# Side-chain substitutions in a minibinder against a SiaC family protein

The target is a SiaC family regulatory phosphoprotein domain-containing protein from Cytophagales, and the sequence shown may be one domain of it. Its binding site is a mostly helical surface.

Target sequence: MQTLIIEPSAKSPKVNFDQQTGVLELFGKSIPENAHDLYMPLLQWLDEYVQMPAPNTVFLFKLSYFNSSSTEYILEIMKRLETMHGKGHRVEVKWFHDQDDEDMEQVGADFRMMLQLPIDMVVNEDDEDELPARW

Starting design, an 80-residue minibinder: SPDELVRFAQEVGRRAAAGLYGGEPLSEAERELAREKFRPLEEMPPPKSPRGRRRKARIAEIILLLFQSDLRELRAREAQ

Backbone model:
């Protein structure tokens, strides 16, 4: 099946879902005016993918922000991965967040608590590394 | 509002555990699914801050969505 590539915009993420490698990537911000139109192609791609997945699937969740309308669709993605994992396929999620983004970290932890799916919390690398403590 | 979503989810869970969801009765297996899915919401303490209220609302939303999805899957398996 064809790799699903969607270029990012100011309000929508970069998408790169690759059946050959099993690497599924979502990067940027998700604040779409119509979350259904953004995410339905991803769900349709995943419904085909799960029938013949790669030997190892890794979902790279690299959103710096997403709005409440996106939550439903992110969860629908996660549910498809959970089903694959429950059938014995090798699936994992890497949930990326900035070191100082306690809200995004907590969102990932909440998904991990609610799903039977390996979700690994990963701190982004950036220029905002911690400053030395002075006192 | 976050509090309204939480109260709605709590009511849905209570009714589903008693066998009432979406105008259709639930089987014992479906009721057991409801009890398990809504347990985390039942166990959360009342929040004391706006951030805590938003988090509880997020958990409630996730639970509602997971219950719908899992219920659909359970019914599909039983129909086969």
């Amino acid at each position: 099946m064809q790799t699903l590539i969607i270029e990012p915009s100011a309000k929508s993420p970069k998408v790169n879902f690759d059946q050959q490698t099993g690497v599924l990537e979502l990067f940027g911000k998700s604040i779409p005016e119509n979350a259904h139109d953004l995410y339905m192609p991803l769900l349709q791609w995943l419904d085909e993918y799960v029938q013949m997945p790669a030997p190892n699937t890794v979902f790279l969740f690299k959103l710096s922000y997403f709005n409440s309308s996106s939550t439903e669709y992110i969860l629908e993605i996660m549910k498809r991965l959970e089903t694959m994992h429950g059938k014995g396929h090798r699936v994992e999620v890497k949930w990326f967040h900035d070191q100082d983004d306690e809200d995004m970290e907590q969102v990932g932890a909440d998904f991990r608590m609610m799903l039977q799916l390996p979700i690994d919390m990963v701190v982004n690398e950036d220029d905002e590394d911690e400053l030395p403590a002075r006192w | 509002s976050p509090d309204e979503l939480v109260r709605f989810a709590q009511e849905v869970g209570r009714r589903a555990a008693a066998g009432l969801y979406g105008g259709e009765p639930l089987s014992e297996a479906e009721r057991e699914l409801a009890r398990e899915k809504f347990r985390p919401l039942e166990e959360m303490p009342p929040p004391k801050s706006p951030r805590g209220r938003r988090r509880k609302a997020r958990i409630a939303e996730i639970i509602l969505l997971l219950f719908q999805s899992d219920l659909r899957e359970l019914r599909a398996r039983e129909a086969q």

The site combines hydrophobic target residues (Leu75, Val107, Phe111, Met113, Met114 and Leu115) with acidic ones (Glu72, Glu76, Glu82, Glu102, Asp103 and Asp110), along with Thr71, Lys79 and Gln106. The binder faces it mainly with helix 3. All structures and binding effects described here are inferred by computation rather than observed. Each step substitutes binder residues in the working design, the best one so far, and is compared with it.

## Step 1: R55N

R55N replaces Arg55 in helix 3, which rests against target Gln106 and forms a salt bridge with Asp110. The variant is predicted to underperform the working design and is set aside. It cannot be placed on the target with confidence. Asparagine is short and neutral, so loss of the salt bridge is a likely cause.

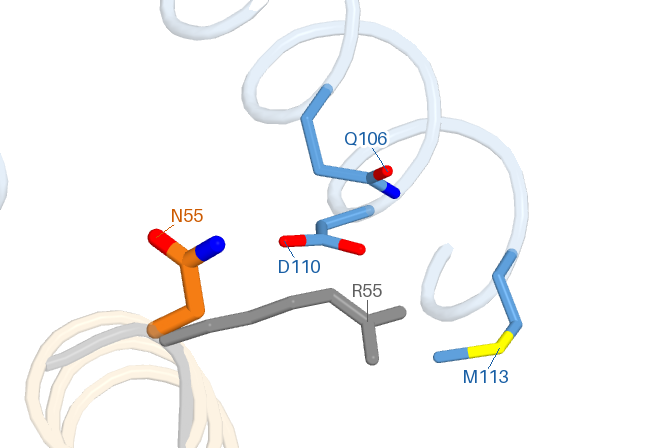
R55N laid onto the earlier design's pose, with the old side chain in gray, the new one in orange and target Gln106, Asp110 and Met113 in blue. Dashes in these pictures mark polar contacts in a single prediction; the text follows the consensus of the predictions, so the two can differ.

## Step 2: L65K

L65K changes Leu65 in helix 3, which lies against target Glu72 and Leu75. The computed result is a loss of binding, so leucine stays. No reliable arrangement of the complex emerges. Lysine could in principle pair with Glu72, but nonpolar contact with Leu75 appears to be worth more.

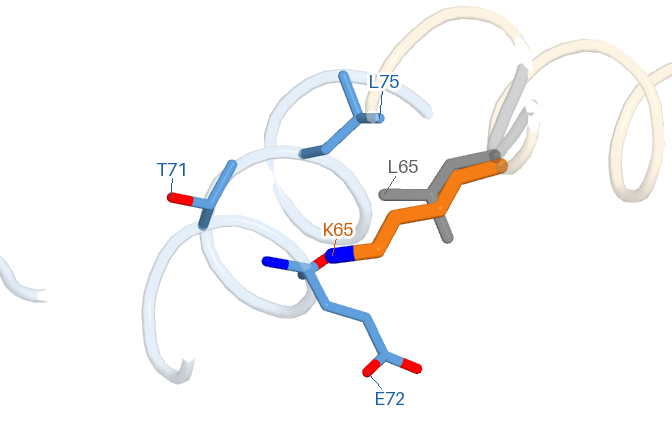
L65K laid onto the earlier design's pose, with target Thr71, Glu72 and Leu75.

## Step 3: R55H

R55H puts histidine in place of the arginine that meets target Gln106 and Asp110. This variant is expected to bind the target worse and is dropped. Its position on the target is uncertain. Like asparagine, histidine is shorter than arginine and mostly uncharged, which suggests that Asp110 favors a long, positive partner here.

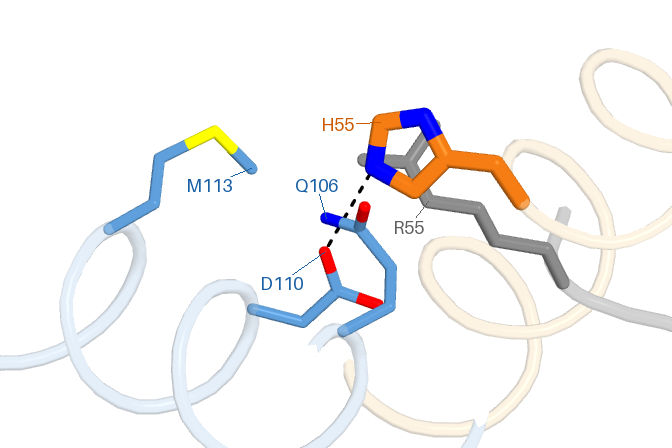
R55H with target Gln106, Asp110 and Met113.

## Step 4: I63A

I63A shortens Ile63 in helix 3, which contacts target Met114. Predicted affinity improves greatly, and the variant becomes the working design. Ala63 only grazes Met114, while binder Ile59 gains contact with target Met113. Removing the branched side chain may relieve crowding and let the helix settle against both methionines. Alanine's strong preference for helices could also contribute.

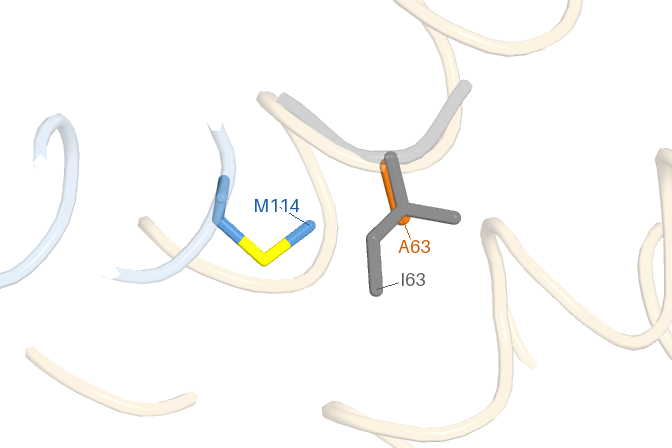
I63A beside target Met114.

## Step 5: S49T

S49T adds a methyl group to Ser49, a loop residue with no lasting target contact. The model indicates a probable improvement, and the substitution is carried forward. Thr49 does not engage the target either, but binder Arg58 now packs against its salt-bridge partner, target Asp110. The effect seems indirect, perhaps through the shape of the loop before helix 3.

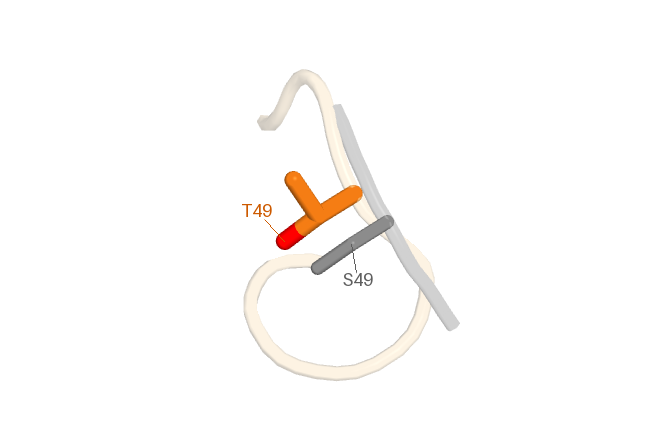
S49T, with no target residue close enough to draw.

## Step 6: Q10A

Q10A trims Gln10 in helix 1, which makes no consistent contact with the target. The modelled grip loosens sharply, and glutamine is retained. Ala10 is likewise off the interface, so the contacts do not explain the loss.

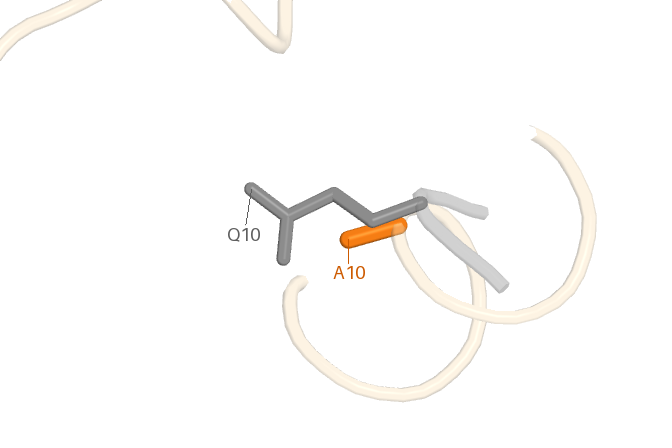
Q10A, with no target residue in range.

## Step 7: I59K and I62W

I59K and I62W alter helix 3 together. Ile59 touches target Asp110, Met113 and Met114, and Ile62 sits against Leu75, Phe111 and Met114. The pair is predicted to fall far below the working design and is discarded. The variant has no dependable placement. Lysine may bring charge onto the methionines, and tryptophan may overfill the hydrophobic patch, but their effects cannot be separated.

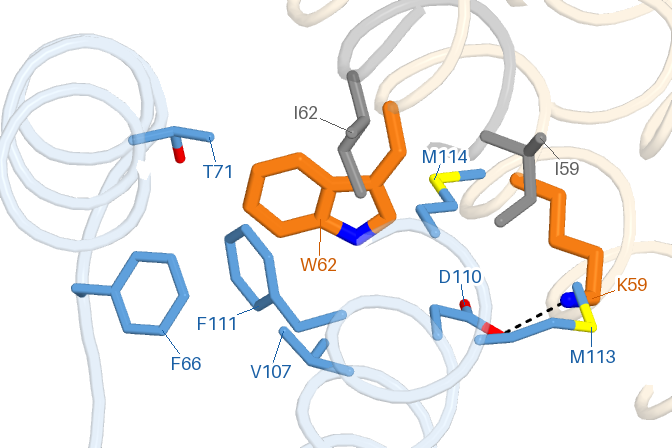
I59K and I62W with target residues including Asp110, Phe111, Met113 and Met114.

## Step 8: P40E

P40E replaces Pro40 in helix 2, which leans on target Met114. The prediction is a large loss of binding, so proline stays. Glu40 touches target Met113 and Met114, while binder Arg58 loses its packing against target Asp110. A carboxylate probably suits the methionines poorly, and removing proline may also change the local helix geometry.

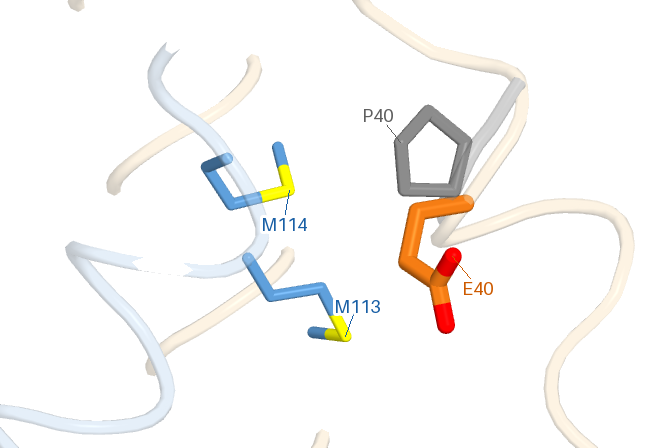
P40E beside target Met113 and Met114.

## Step 9: R58H

R58H changes Arg58 in helix 3, which lies across target Val107 and Asp110 and forms a salt bridge with the latter. The variant is expected to bind much worse and is not kept. His58 still touches both residues, but a hydrogen bond replaces the salt bridge. As at position 55, positive charge near Asp110 seems to matter more than contact alone.

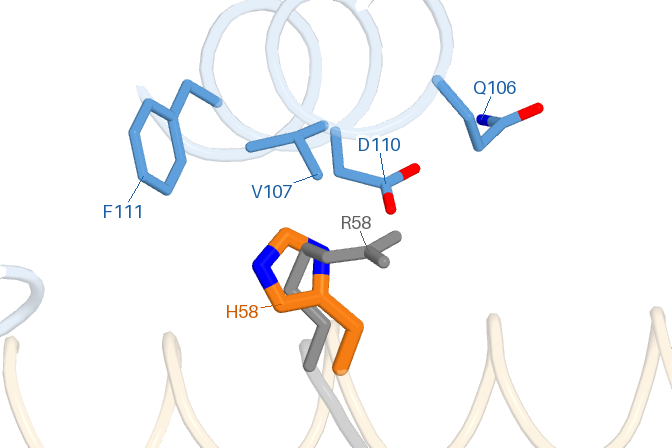
R58H with target Gln106, Val107, Asp110 and Phe111.

## Step 10: P40W

P40W places a large aromatic side chain where Pro40 meets target Met114. Computed affinity is greatly diminished, and the working design stands. The model gives no trustworthy bound structure. Since both charged and hydrophobic replacements fare badly, proline's compact shape or backbone constraint may be what this position needs.

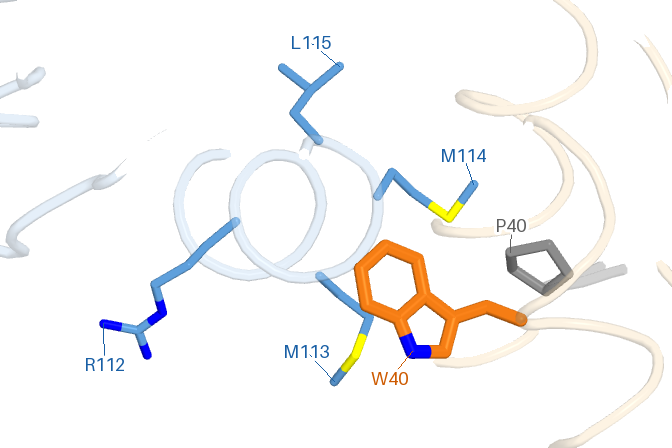
P40W with target Arg112, Met113, Met114 and Leu115.

## Step 11: R51S

R51S replaces Arg51 in helix 3, which forms salt bridges with target Glu102 and Asp103. The predicted effect is roughly neutral, and arginine remains. Ser51 has no persistent target contact. These salt bridges apparently add little, possibly because water competes for charges at the edge of the interface.

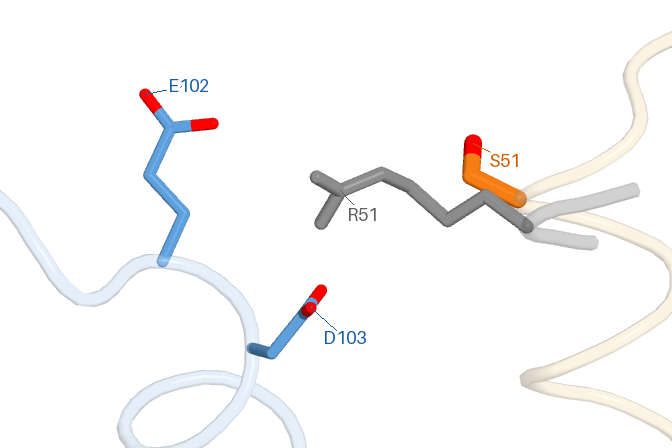
R51S with target Glu102 and Asp103.

## Step 12: F8R and Q10E

F8R and Q10E introduce opposite charges into helix 1, where neither Phe8 nor Gln10 steadily touches the target. The modelled grip neither tightens nor loosens appreciably, and the pair is not adopted. Both new residues stay off the interface. Binder Arg58 loses its packing against target Asp110, so that contact alone may count for little. Position 10 may tolerate glutamate better than alanine because it resembles glutamine, although F8R could mask an effect.

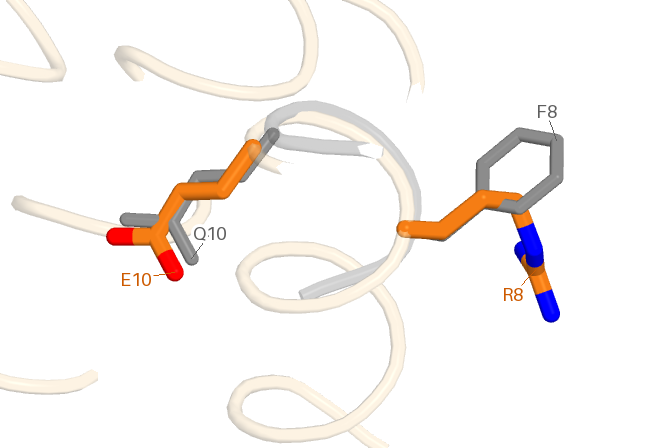
F8R and Q10E, with no target residue near enough to show.

## Step 13: K37R and I62L

K37R changes Lys37 in helix 2, which only brushes target Met114, and I62L changes the isoleucine against target Leu75, Phe111 and Met114. The variant is predicted to outperform the working design, and both substitutions are carried forward.

Arg37 forms a salt bridge with target Glu82 and a hydrogen bond to the Met114 backbone, though it also approaches the like charge of Lys79. Leu62 keeps the hydrophobic contacts and adds target Asp110, while binder Arg51 loses its bridge to target Glu102. The gain could come from arginine's polar contacts, leucine's shape or both.

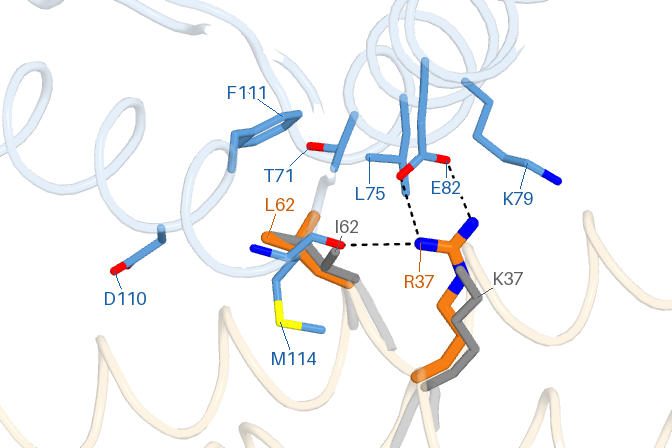
K37R and I62L with target residues including Leu75, Lys79, Glu82, Asp110, Phe111 and Met114.

## Step 14: A18E

A18E adds a charge in helix 1 at Ala18, which has no stable target contact. Computed binding shows essentially no change, and alanine stays. Glu18 also finds no partner on the target, which probably accounts for the tolerance.

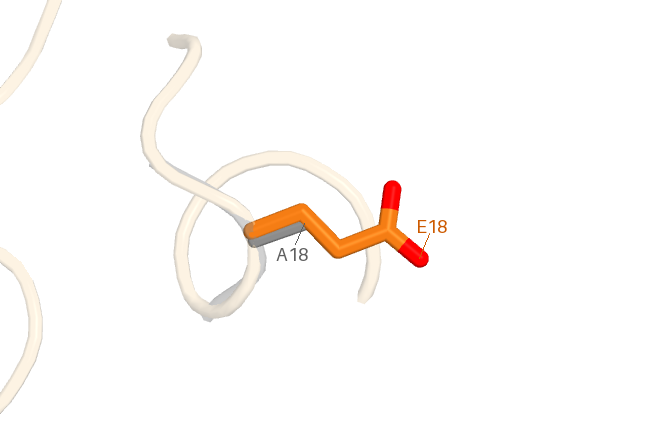
A18E, with no target residue nearby to draw.

## Step 15: R58M and L66E

R58M and L66E both fall in helix 3. Arg58 contacts target Val107 and pairs with Asp110, while Leu66 nestles among target Leu75, Lys79, Met114 and Leu115. The variant is expected to bind far worse and is dropped. Its bound arrangement is unresolved. Methionine cannot form the salt bridge, and glutamate would put charge into largely nonpolar surroundings, so either or both could be responsible.

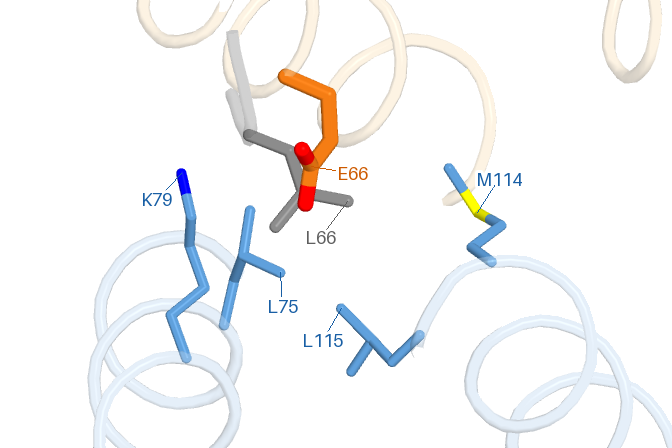
L66E with target Leu75, Lys79, Met114 and Leu115.

## Step 16: E61Q

E61Q neutralizes Glu61 in helix 3, which makes only marginal contact with target Thr71. Predicted affinity holds at about the same level, and the working design is unchanged. Gln61 touches Thr71 just as lightly, suggesting that charge at this position matters little.

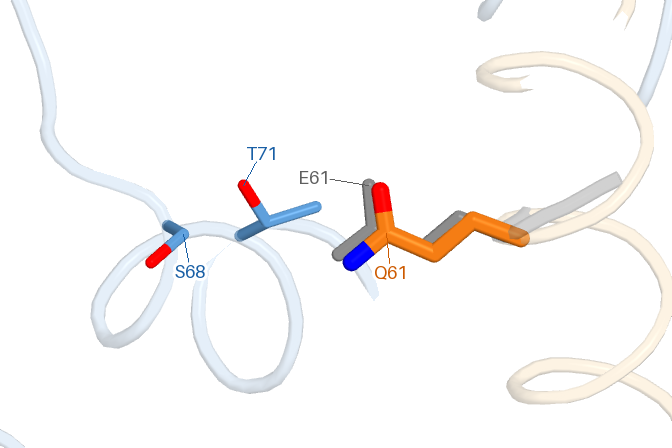
E61Q with target Ser68 and Thr71.

## Step 17: D70P

D70P replaces Asp70 in helix 3, the salt-bridge partner of target Lys79. The model points to a severe impairment, and aspartate is kept. Pro70 touches Lys79 but cannot pair with its charge. Binder Ser69 stops packing against Lys79, and binder Arg72 loses its salt bridge to target Glu76. Binder Arg37 is no longer near Lys79, but any relief of repulsion evidently does not compensate. Proline probably distorts the helix, disturbing its neighbors' contacts as well as its own.

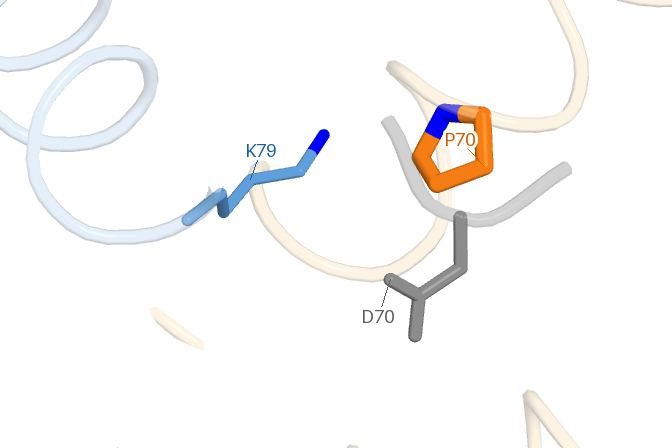
D70P beside target Lys79.

## The final design and what the target favors

The best design is that of step 13. It carries K37R, S49T, I62L and I63A, has a confidently modelled interface and is predicted to bind far better than the start.

Final sequence: SPDELVRFAQEVGRRAAAGLYGGEPLSEAERELARERFRPLEEMPPPKTPRGRRRKARIAELALLLFQSDLRELRAREAQ

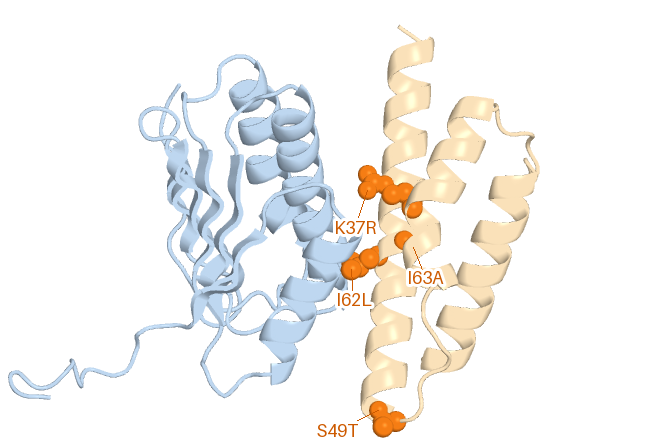
The final complex, with the target in pale blue, the binder in pale orange and the side chains that differ from the start as orange spheres.

The predictions favor a helix that presents medium-sized aliphatic side chains, here Ile59, Leu62, Leu65 and Leu66, to the target patch around Leu75, Phe111, Met113 and Met114. Beside target Met114 they prefer compact residues, with alanine at binder position 63 and proline at 40.

Around this core, they favor arginines at binder positions 55 and 58 to pair with target Asp110. Binder Arg37, Asp70 and Arg72 supply complementary charges to target Glu82, Lys79 and Glu76, respectively, although the value of each charge is not isolated. Binder positions 18, 51 and 61 tolerate the substitutions tried, whereas Thr49 is preferred to serine and Gln10 to alanine despite lying off the interface.

The predictions argue against shorter, neutral residues facing target Asp110, replacement of binder Pro40, and proline within helix 3. They also disfavor charge on the binder's hydrophobic face, most clearly at position 65, and less certainly a bulky aromatic residue at 62.